# Tuning a minibinder against a DUF1905 domain

Target, a DUF1905 domain-containing protein from a Chloroflexota bacterium: MSPSPPHRRDLSQLGPSAAVLRFSIGDYFIGVAGPRTFRGKVRYFKPETASGLAVIDIPAAVTKELGGLKQLKVKGVINGVEFTSNTMPAGGGILAVSVSKKLLDAAKLSVGDRADVEIERL

Starting binder, 89 residues: SNYSLRELKRREAKAFDIMHEENEKEEQDDRKVVRLAREALSLAYELLERLRALENPSARLKGEIEAVEGNIIFLEFSKEWAERELASQ

A model of the two together, with the target as the first chain:
């Protein structure tokens, strides 16, 4: 586990991605870093009402990466608009992220539309 | 309160929206979130009580009850988070 720093001084023989090839055994960051992206449909949290809290369902894979079926604080971007919000269990093994009317308006979205979403857990 | 059911619904929705907008800010005011959440929760609990008291609920009324319950879940978590942030200062 001893890195060899002197080899780094002769980088003239290495391409632009040489630093990426120097991962140590302890740097296993597989599928962990950065925000997660998905497309999701804007819906009412309780569809029978056609009103109330609007959410976007989070795909199961992203739900797992966020930490499972519980309320979480998240930040992200919806159609280019930055936001902070809460997740909520949505049934079916997934979370949904809550979105306000003001946020939907800013993102030029209505309930029923699909949106590009980027989120990460705070 | 002495609000009609229709007026209570209107006030609960407005209080929720105001709180939700503050909660969405990157640099939200945690004291304001707690205050707004308390105000919205007070209305949401009263609305929930009145909706649950109605007999023979239709599917629409059951959905309205669940929607208010969802609002309460959102508000309680937002308030608890903001309270923890304040306590850590």
């Amino acid at each position: 586990m001893s890195p060899s720093p002197p080899h780094r001084r002769d980088l003239s023989q290495l391409g632009p991605s040489a630093a990426v090839l120097r991962f140590s055994i302890g740097d296993y960051f597989i599928g962990v870093a950065g925000p997660r992206t998905f497309r999701g449909k804007v819906r009412y949290f309780k569809p029978e009402t056609a009103s109330g809290l609007a959410v976007i369902d989070i795909p199961a894979a992203v739900t797992k990466e966020l930490g499972g079926l519980k309320q979480l604080k998240v930040k992200g971007v919806i159609n280019g608009v930055e936001f902070t919000s809460n997740t909520m269990p949505a049934g079916g093994g997934i979370l949904a992220v809550s979105v306000s009317k003001k946020l939907l308006d800013a993102a030029k979205l209505s309930v029923g539309d699909r949106a590009d979403v980027e989120i990460e857990r705070l | 309160s002495n609000y009609s059911l229709r007026e209570l619904k209107r006030r609960e929705a407005k209080a929720f929206d105001i709180m939700h907008e503050e909660n969405e800010k990157e640099e939200q005011d945690d004291r304001k979130v707690v205050r707004l959440a308390r105000e919205a929760l007070s209305l949401a609990y009263e609305l929930l009580e009145r909706l649950r008291a109605l007999e023979n609920p239709s599917a629409r009324l059951k959905g309205e009850i669940e929607a208010v319950e969802g609002n309460i879940i959102f508000l309680e978590f937002s308030k608890e988070w903001a309270e923890r942030e304040l306590a850590s200062q």

The binder's first and third helices meet target strands bearing Thr84 to Met88 and Ser98, flanked by loops and several lysines. All structures and binding outcomes here come from computation, not experiment.

Each variant is compared with the template, the best design so far. Mutated residues are the binder's, and the partners they touch are the target's.

## 1. Position 66

Glu66 rests against Lys46, close to the similarly charged Glu48. What does changing glutamate 66 to glycine do?

Prediction: Affinity is expected to rise, and this variant becomes the template. Gly66 only grazes Phe45 and Lys46, so the gain may come from relieving repulsion with Glu48.

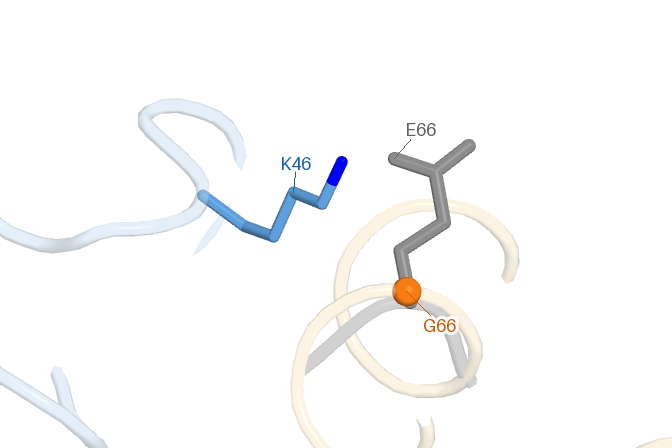
Glutamate 66 to glycine near Lys46, with the old side chain gray, the new one orange and target residues blue. Dashes in these pictures mark polar contacts in a single prediction; the description keeps to bonds found in a majority of the models.

## 2. Positions 20, 23, 28 and 74

His20 lies against Ser98 to Ser100, Asn23 hydrogen-bonds to Lys73 and Asn86, Gln28 grazes Lys73 and Thr84, and Phe74 covers Asn86, Met88 and Ser98. What follows from histidine 20 to asparagine, asparagine 23 to histidine, glutamine 28 to arginine and phenylalanine 74 to glutamate?

Prediction: The variant scores far below the template and cannot be placed reliably. Burying a charge beside Met88 is one possible cause.

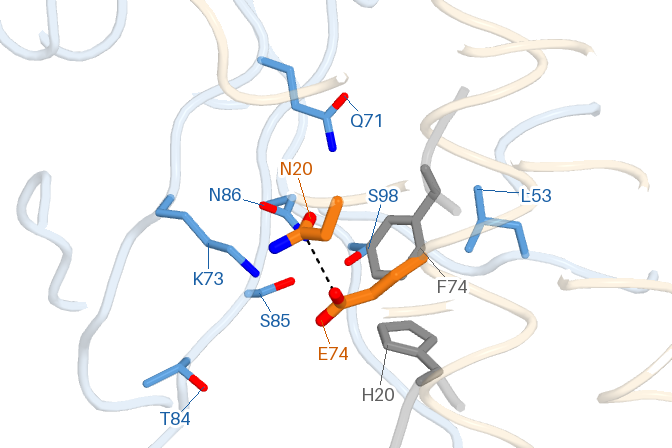
Phenylalanine 74 to glutamate and histidine 20 to asparagine, with Asn86, Met88 and Ser98.

## 3. Positions 25, 60, 66 and 67

Lys25 brushes Thr84, Arg60 brushes Glu48 and Thr49, and Gly66 and Ala67 sit by Lys46. How do lysine 25 to glutamate, arginine 60 to phenylalanine, glycine 66 to glutamate and alanine 67 to aspartate fare?

Prediction: Together they are expected to hurt badly. Glu25 gains a salt bridge to Lys102 and Asp67 bonds to Thr49, but Glu66 again approaches Glu48. Added negative charge near that loop may outweigh the gains.

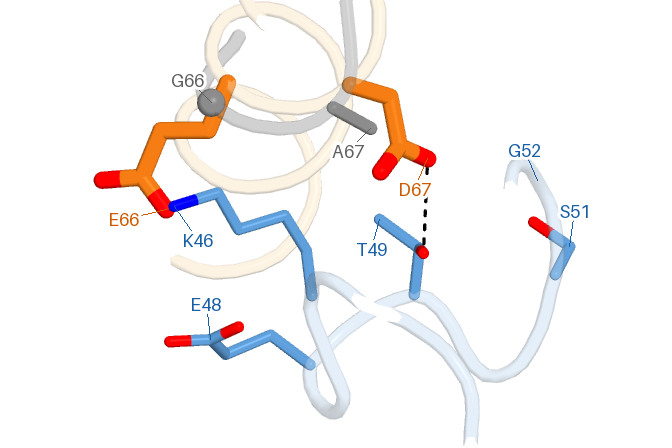
Alanine 67 to aspartate and glycine 66 to glutamate, with Lys46, Glu48 and Thr49.

## 4. Positions 24, 60, 74 and 78

Glu24 hydrogen-bonds to Ser100 and, backbone to backbone, Thr84. Arg60 skims Glu48, while Phe74 and Ser78 both meet Asn86. What about glutamate 24 to lysine, arginine 60 to tyrosine, phenylalanine 74 to leucine and serine 78 to lysine?

Prediction: Modelled affinity is much lower, with no dependable binding arrangement. New lysines may suit this lysine-rich surface poorly, though no mutation is isolated.

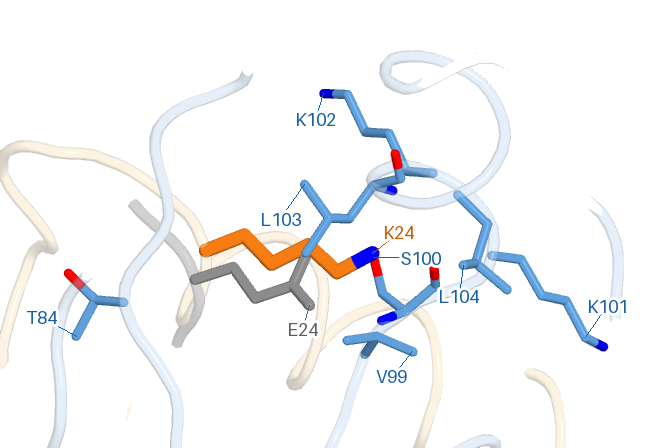
Glutamate 24 to lysine, overlaid on the template's pose, with Ser100, Lys101 and Lys102.

## 5. Position 74

Phe74 packs against Asn86, Met88 and Ser98, with a backbone hydrogen bond to Asn86. How does phenylalanine 74 to tyrosine compare?

Prediction: It scores far below the template. The ring keeps Met88 and Ser98 but loses Asn86, suggesting the hydroxyl fits poorly in this particular arrangement.

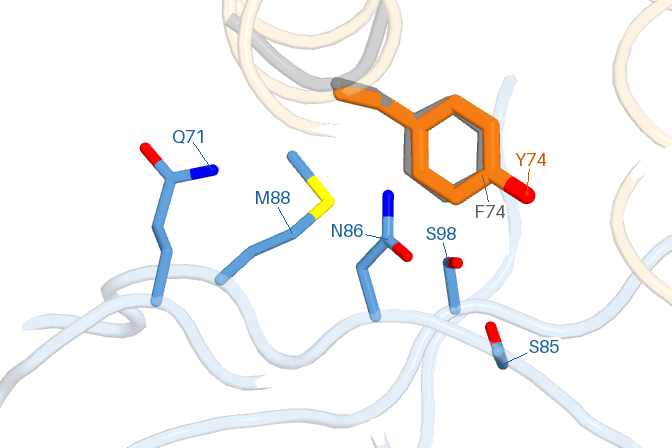
Phenylalanine 74 to tyrosine, with Asn86, Met88 and Ser98.

## 6. Position 24

Glu24 bonds to Thr84 and Ser100 and leans on Leu103. What is the effect of glutamate 24 to aspartate?

Prediction: It is expected to hurt. Asp24 keeps bonds to Thr84 and the Ser100 side chain but loses the Ser100 backbone bond and the packing, probably for lack of reach.

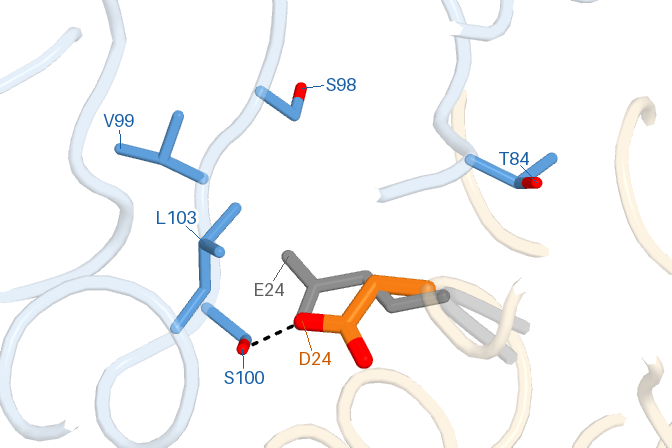
Glutamate 24 to aspartate, with Thr84, Ser100 and Leu103.

## 7. Positions 20, 24, 73 and 77

His20 and Glu24 meet Ser100, Ile73 touches Gln71 and Met88, and Phe77 covers Gln71, Leu72 and Asn86. What comes of histidine 20 to phenylalanine, glutamate 24 to tryptophan, isoleucine 73 to serine and phenylalanine 77 to tyrosine?

Prediction: Computed affinity is far lower, and the binder's placement is uncertain. Two bulky, largely nonpolar rings may crowd the polar patch around Ser100.

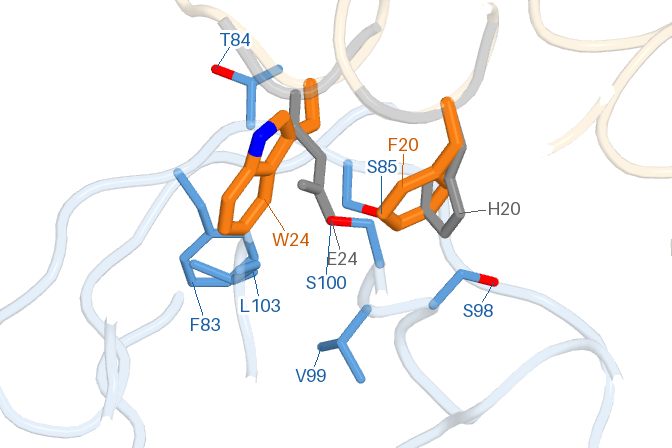
Glutamate 24 to tryptophan and histidine 20 to phenylalanine, overlaid on the template's pose, with Ser98 to Ser100.

## 8. Position 77

Phe77 lies over Gln71, Leu72 and Asn86. What does phenylalanine 77 to tyrosine do alone?

Prediction: Predicted affinity is higher, making this the new template. The binder shifts and Tyr77 settles against Pro89. Binder His20 gains a hydrogen bond to Ser98, Asn23 switches to backbone bonds with Lys73 and Asn86, and Glu24 releases Thr84. The benefit may lie in this overall reseating.

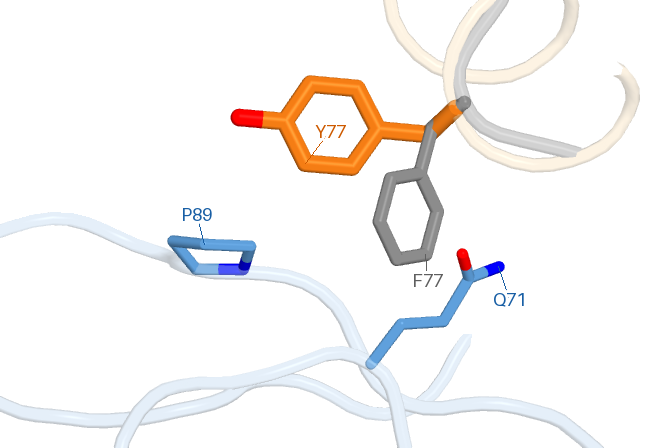
Phenylalanine 77 to tyrosine, with the old binder overlaid on the new pose, beside Gln71 and Pro89.

## 9. Position 24

Glu24 still bonds to Ser100 and touches Leu103. How does glutamate 24 to proline fare?

Prediction: It is expected to hurt greatly. Pro24 lies against Thr84 to Asn86, and the Ser100 bonds disappear. Proline offers no polar side chain and may distort the helix end.

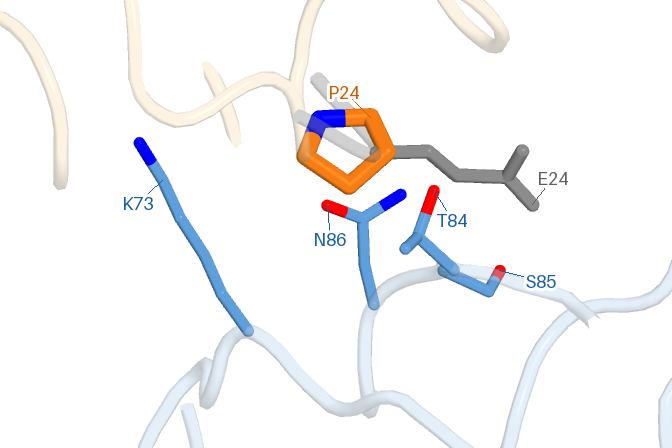
Glutamate 24 to proline, with the old binder overlaid on the new pose, beside Thr84 to Asn86.

## 10. Position 24

With Glu24 again bonded to Ser100, what about glutamate 24 to tyrosine?

Prediction: The variant scores far below the template. Tyr24 packs broadly and bonds to the backbones of Ser98 and Ser100, so its contacts do not explain the drop.

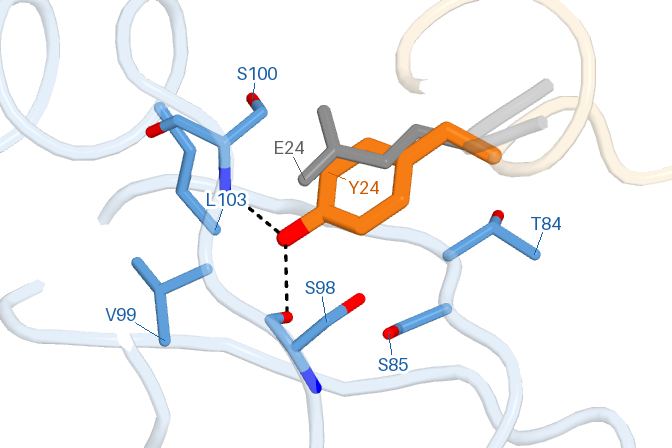
Glutamate 24 to tyrosine, with Ser98, Ser100 and Leu103.

## 11. Position 71

Asn71 hydrogen-bonds to the backbone of Leu53. What follows from asparagine 71 to aspartate?

Prediction: Modelled affinity is lower. The bond survives, so the cost may be that of partly burying a charge.

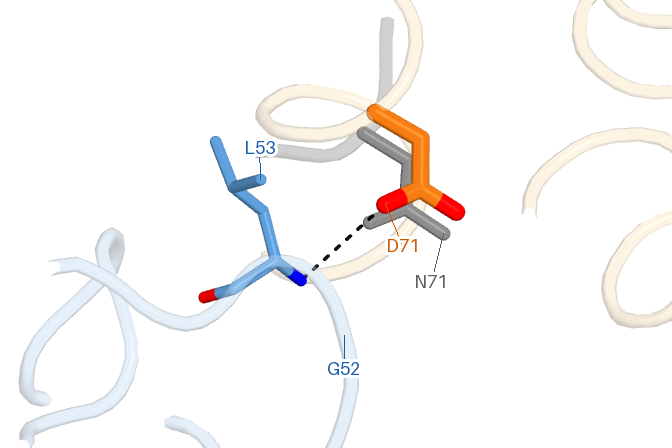
Asparagine 71 to aspartate, with Gly52 and Leu53.

## 12. Position 67

Ala67 now rests on Thr49. How does alanine 67 to aspartate compare on its own?

Prediction: It scores far below the template. Asp67 bonds to Thr49 and Ser51, but binder Asn71 loses its bond to Leu53. A larger, charged group may displace this target loop.

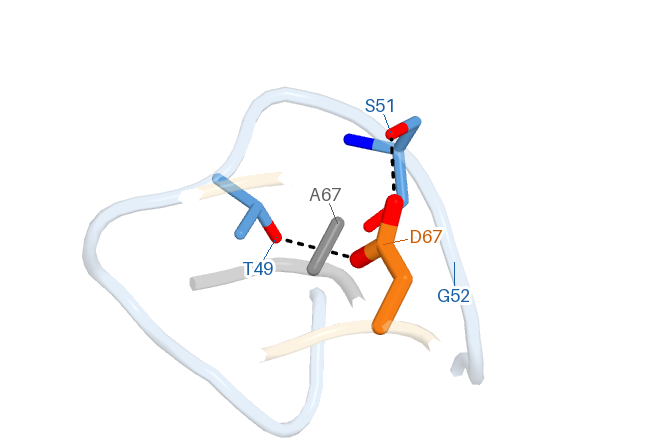
Alanine 67 to aspartate, with Thr49, Ser51 and Gly52.

## 13. Positions 20, 25, 26 and 74

His20 bonds to Ser98, Lys25 makes a backbone bond to Lys73, Glu26 touches Thr84, and Phe74 covers Leu53, Met88 and Ser98. What comes of histidine 20 to isoleucine, lysine 25 to tyrosine, glutamate 26 to isoleucine and phenylalanine 74 to serine?

Prediction: Predicted affinity is much lower, and no trustworthy complex emerges. Losing both a hydrogen-bonding side chain and a central aromatic ring could be responsible.

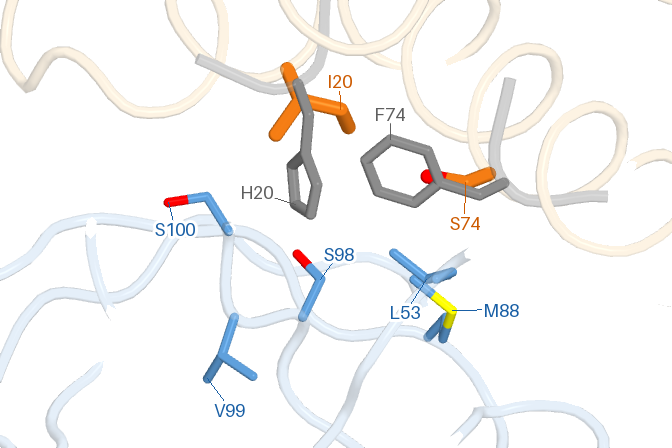
Histidine 20 to isoleucine and phenylalanine 74 to serine, with Leu53, Met88 and Ser98.

## 14. Position 77

Tyr77 leans on Pro89. What does tyrosine 77 to valine do?

Prediction: It is expected to hurt substantially. Val77 reaches only Gln71, and binder residues 23 and 24 revert to their earlier bonds. The tyrosine seems to support the shifted arrangement.

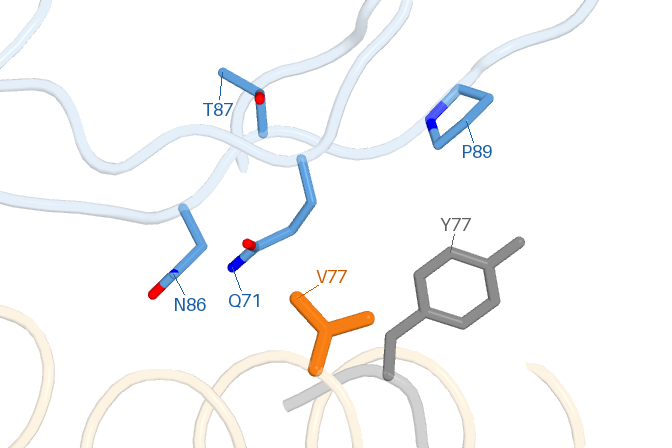
Tyrosine 77 to valine, with Gln71 and Pro89.

## 15. Positions 24, 63, 73 and 84

Glu24 holds Ser100, Gly63 skims Glu48 and Thr49, Ile73 touches Phe45, and Arg84 has no consistent partner. What about glutamate 24 to aspartate, glycine 63 to leucine, isoleucine 73 to valine and arginine 84 to glutamate?

Prediction: The set scores far below the template. Asp24 turns to Ser85, Val73 keeps Phe45, and Leu63 presses on Glu48 and Thr49. Crowding that loop is a possible cause.

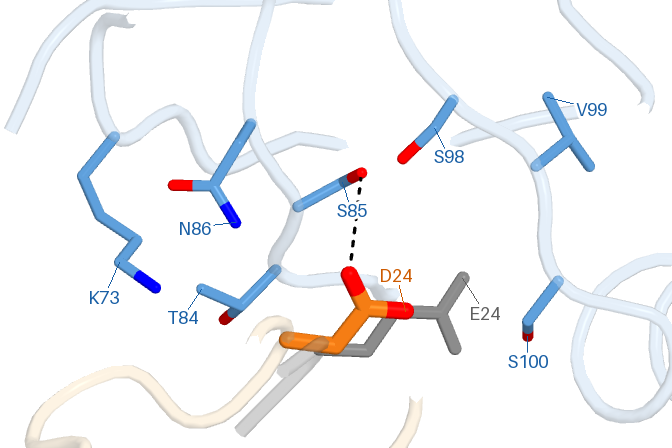
Glutamate 24 to aspartate, with Ser85 and Ser100.

## 16. Positions 21, 24, 67 and 74

Glu21 touches Lys102, Glu24 holds Ser100, Ala67 rests on Thr49, and Phe74 covers Leu53, Met88 and Ser98. How do glutamate 21 to aspartate, glutamate 24 to aspartate, alanine 67 to glycine and phenylalanine 74 to tyrosine fare?

Prediction: Computed affinity is higher, and all four enter the template. Asp24 bonds to Ser85, Tyr74 packs against Leu53 and Met88, and Asp21 and Gly67 make only glancing contact. Binder Glu69 gains a salt bridge to Lys46, and Ser78 a bond to Gln71. Asp24 and Tyr74 each scored lower alone on an earlier template, so context seems to matter, and no single mutation can be credited.

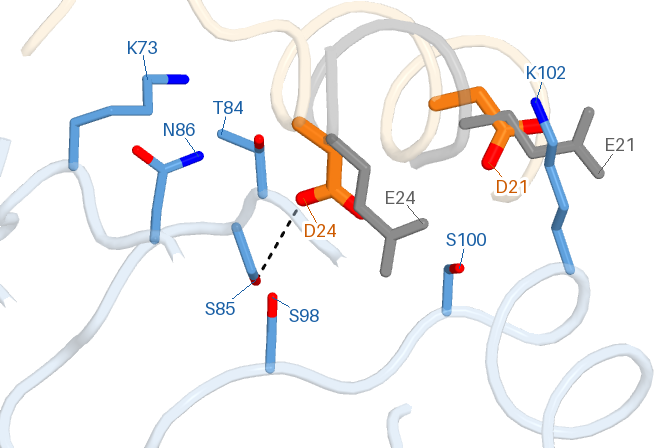
Glutamates 24 and 21 to aspartate, with Ser85, Ser100 and Lys102.

## 17. Positions 17, 24, 64 and 69

Asp17 grazes Lys101, Asp24 bonds to Ser85, Glu64 grazes Ser51, and Glu69 pairs with Lys46. What follows from aspartate 17 to glycine, aspartate 24 to glutamate, glutamate 64 to glutamine and glutamate 69 to leucine?

Prediction: Together they are expected to hurt heavily. The Lys46 salt bridge, the Ser85 bond and binder Ser78's bond to Gln71 all vanish, plausibly sharing the blame.

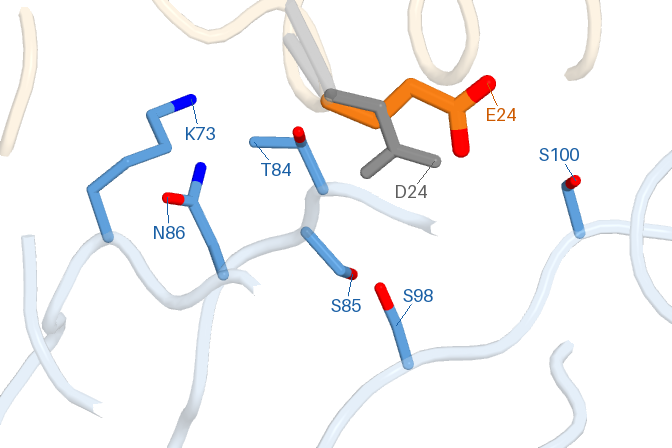
Aspartate 24 to glutamate, with Thr84, Ser85 and Ser100.

## 18. Positions 17, 24, 70 and 73

Asp17 grazes Lys101, Asp24 holds Ser85, Gly70 skims Phe45, Lys46 and Leu53, and Ile73 touches Phe45. What comes of aspartate 17 to tyrosine, aspartate 24 to leucine, glycine 70 to serine and isoleucine 73 to leucine?

Prediction: Predicted affinity is much lower. Ser70 adds a bond to the Leu53 backbone and Leu73 keeps Phe45, but Leu24 touches Ser85 without bonding to it. That loss, or crowding at 70, may contribute.

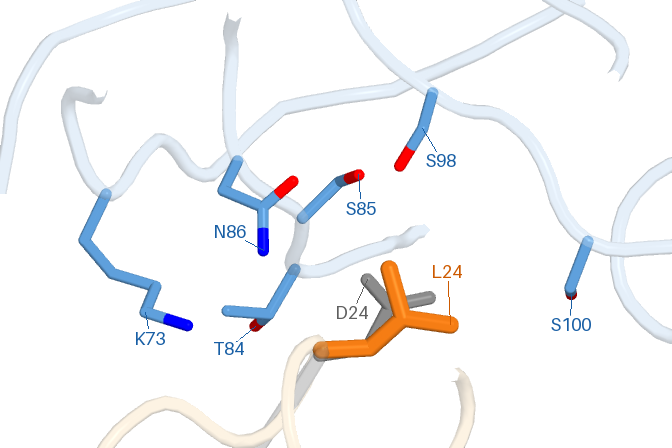
Aspartate 24 to leucine, with Ser85 and Asn86.

## The resulting design

Variant 16 is the best overall, scoring far above the start with a confidently modelled interface. It carries Asp21, Asp24, Gly66, Gly67, Tyr74 and Tyr77.

Its sequence: SNYSLRELKRREAKAFDIMHDENDKEEQDDRKVVRLAREALSLAYELLERLRALENPSARLKGEIGGVEGNIIYLEYSKEWAERELASQ

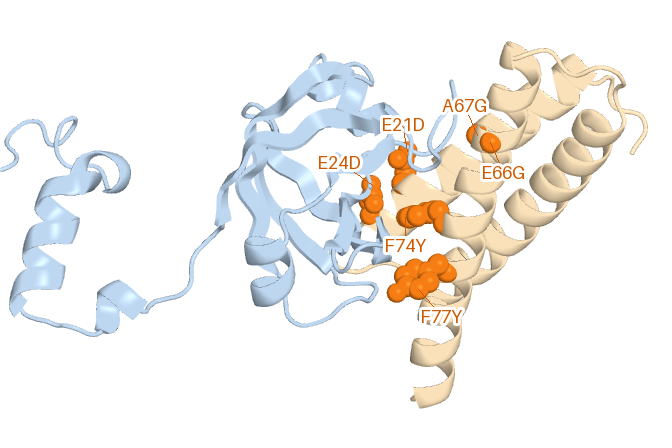
The final complex, with the target pale blue, the binder pale orange and the changed side chains as orange spheres.

## What this target wants

The predictions favor aromatic packing from the binder's third helix: Tyr77 across the target's Lys70, Gln71, Met88 and Pro89, and a ring at 74 against Leu53 and Met88. Binder Phe16, Ile73 and Trp81 add packing on Leu53, Phe45 and the Lys70 loop, respectively.

Polar binder residues supply the rest: His20 to the target's Ser98, Asn23 to Lys73 and Asn86, neutral Asn71 to Leu53, Ser78 to Gln71, and Glu69 to Lys46. Binder position 24 does best with an acid, glutamate reaching Ser100 or aspartate reaching Ser85, depending on the surrounding design.

Facing the target's loop from Lys46 to Gly52, the models prefer small, uncharged residues at binder positions 66 and 67. They disfavor acids at 66, 67 and 71, proline or tyrosine at 24, and valine at 77, even where a substitution adds contacts.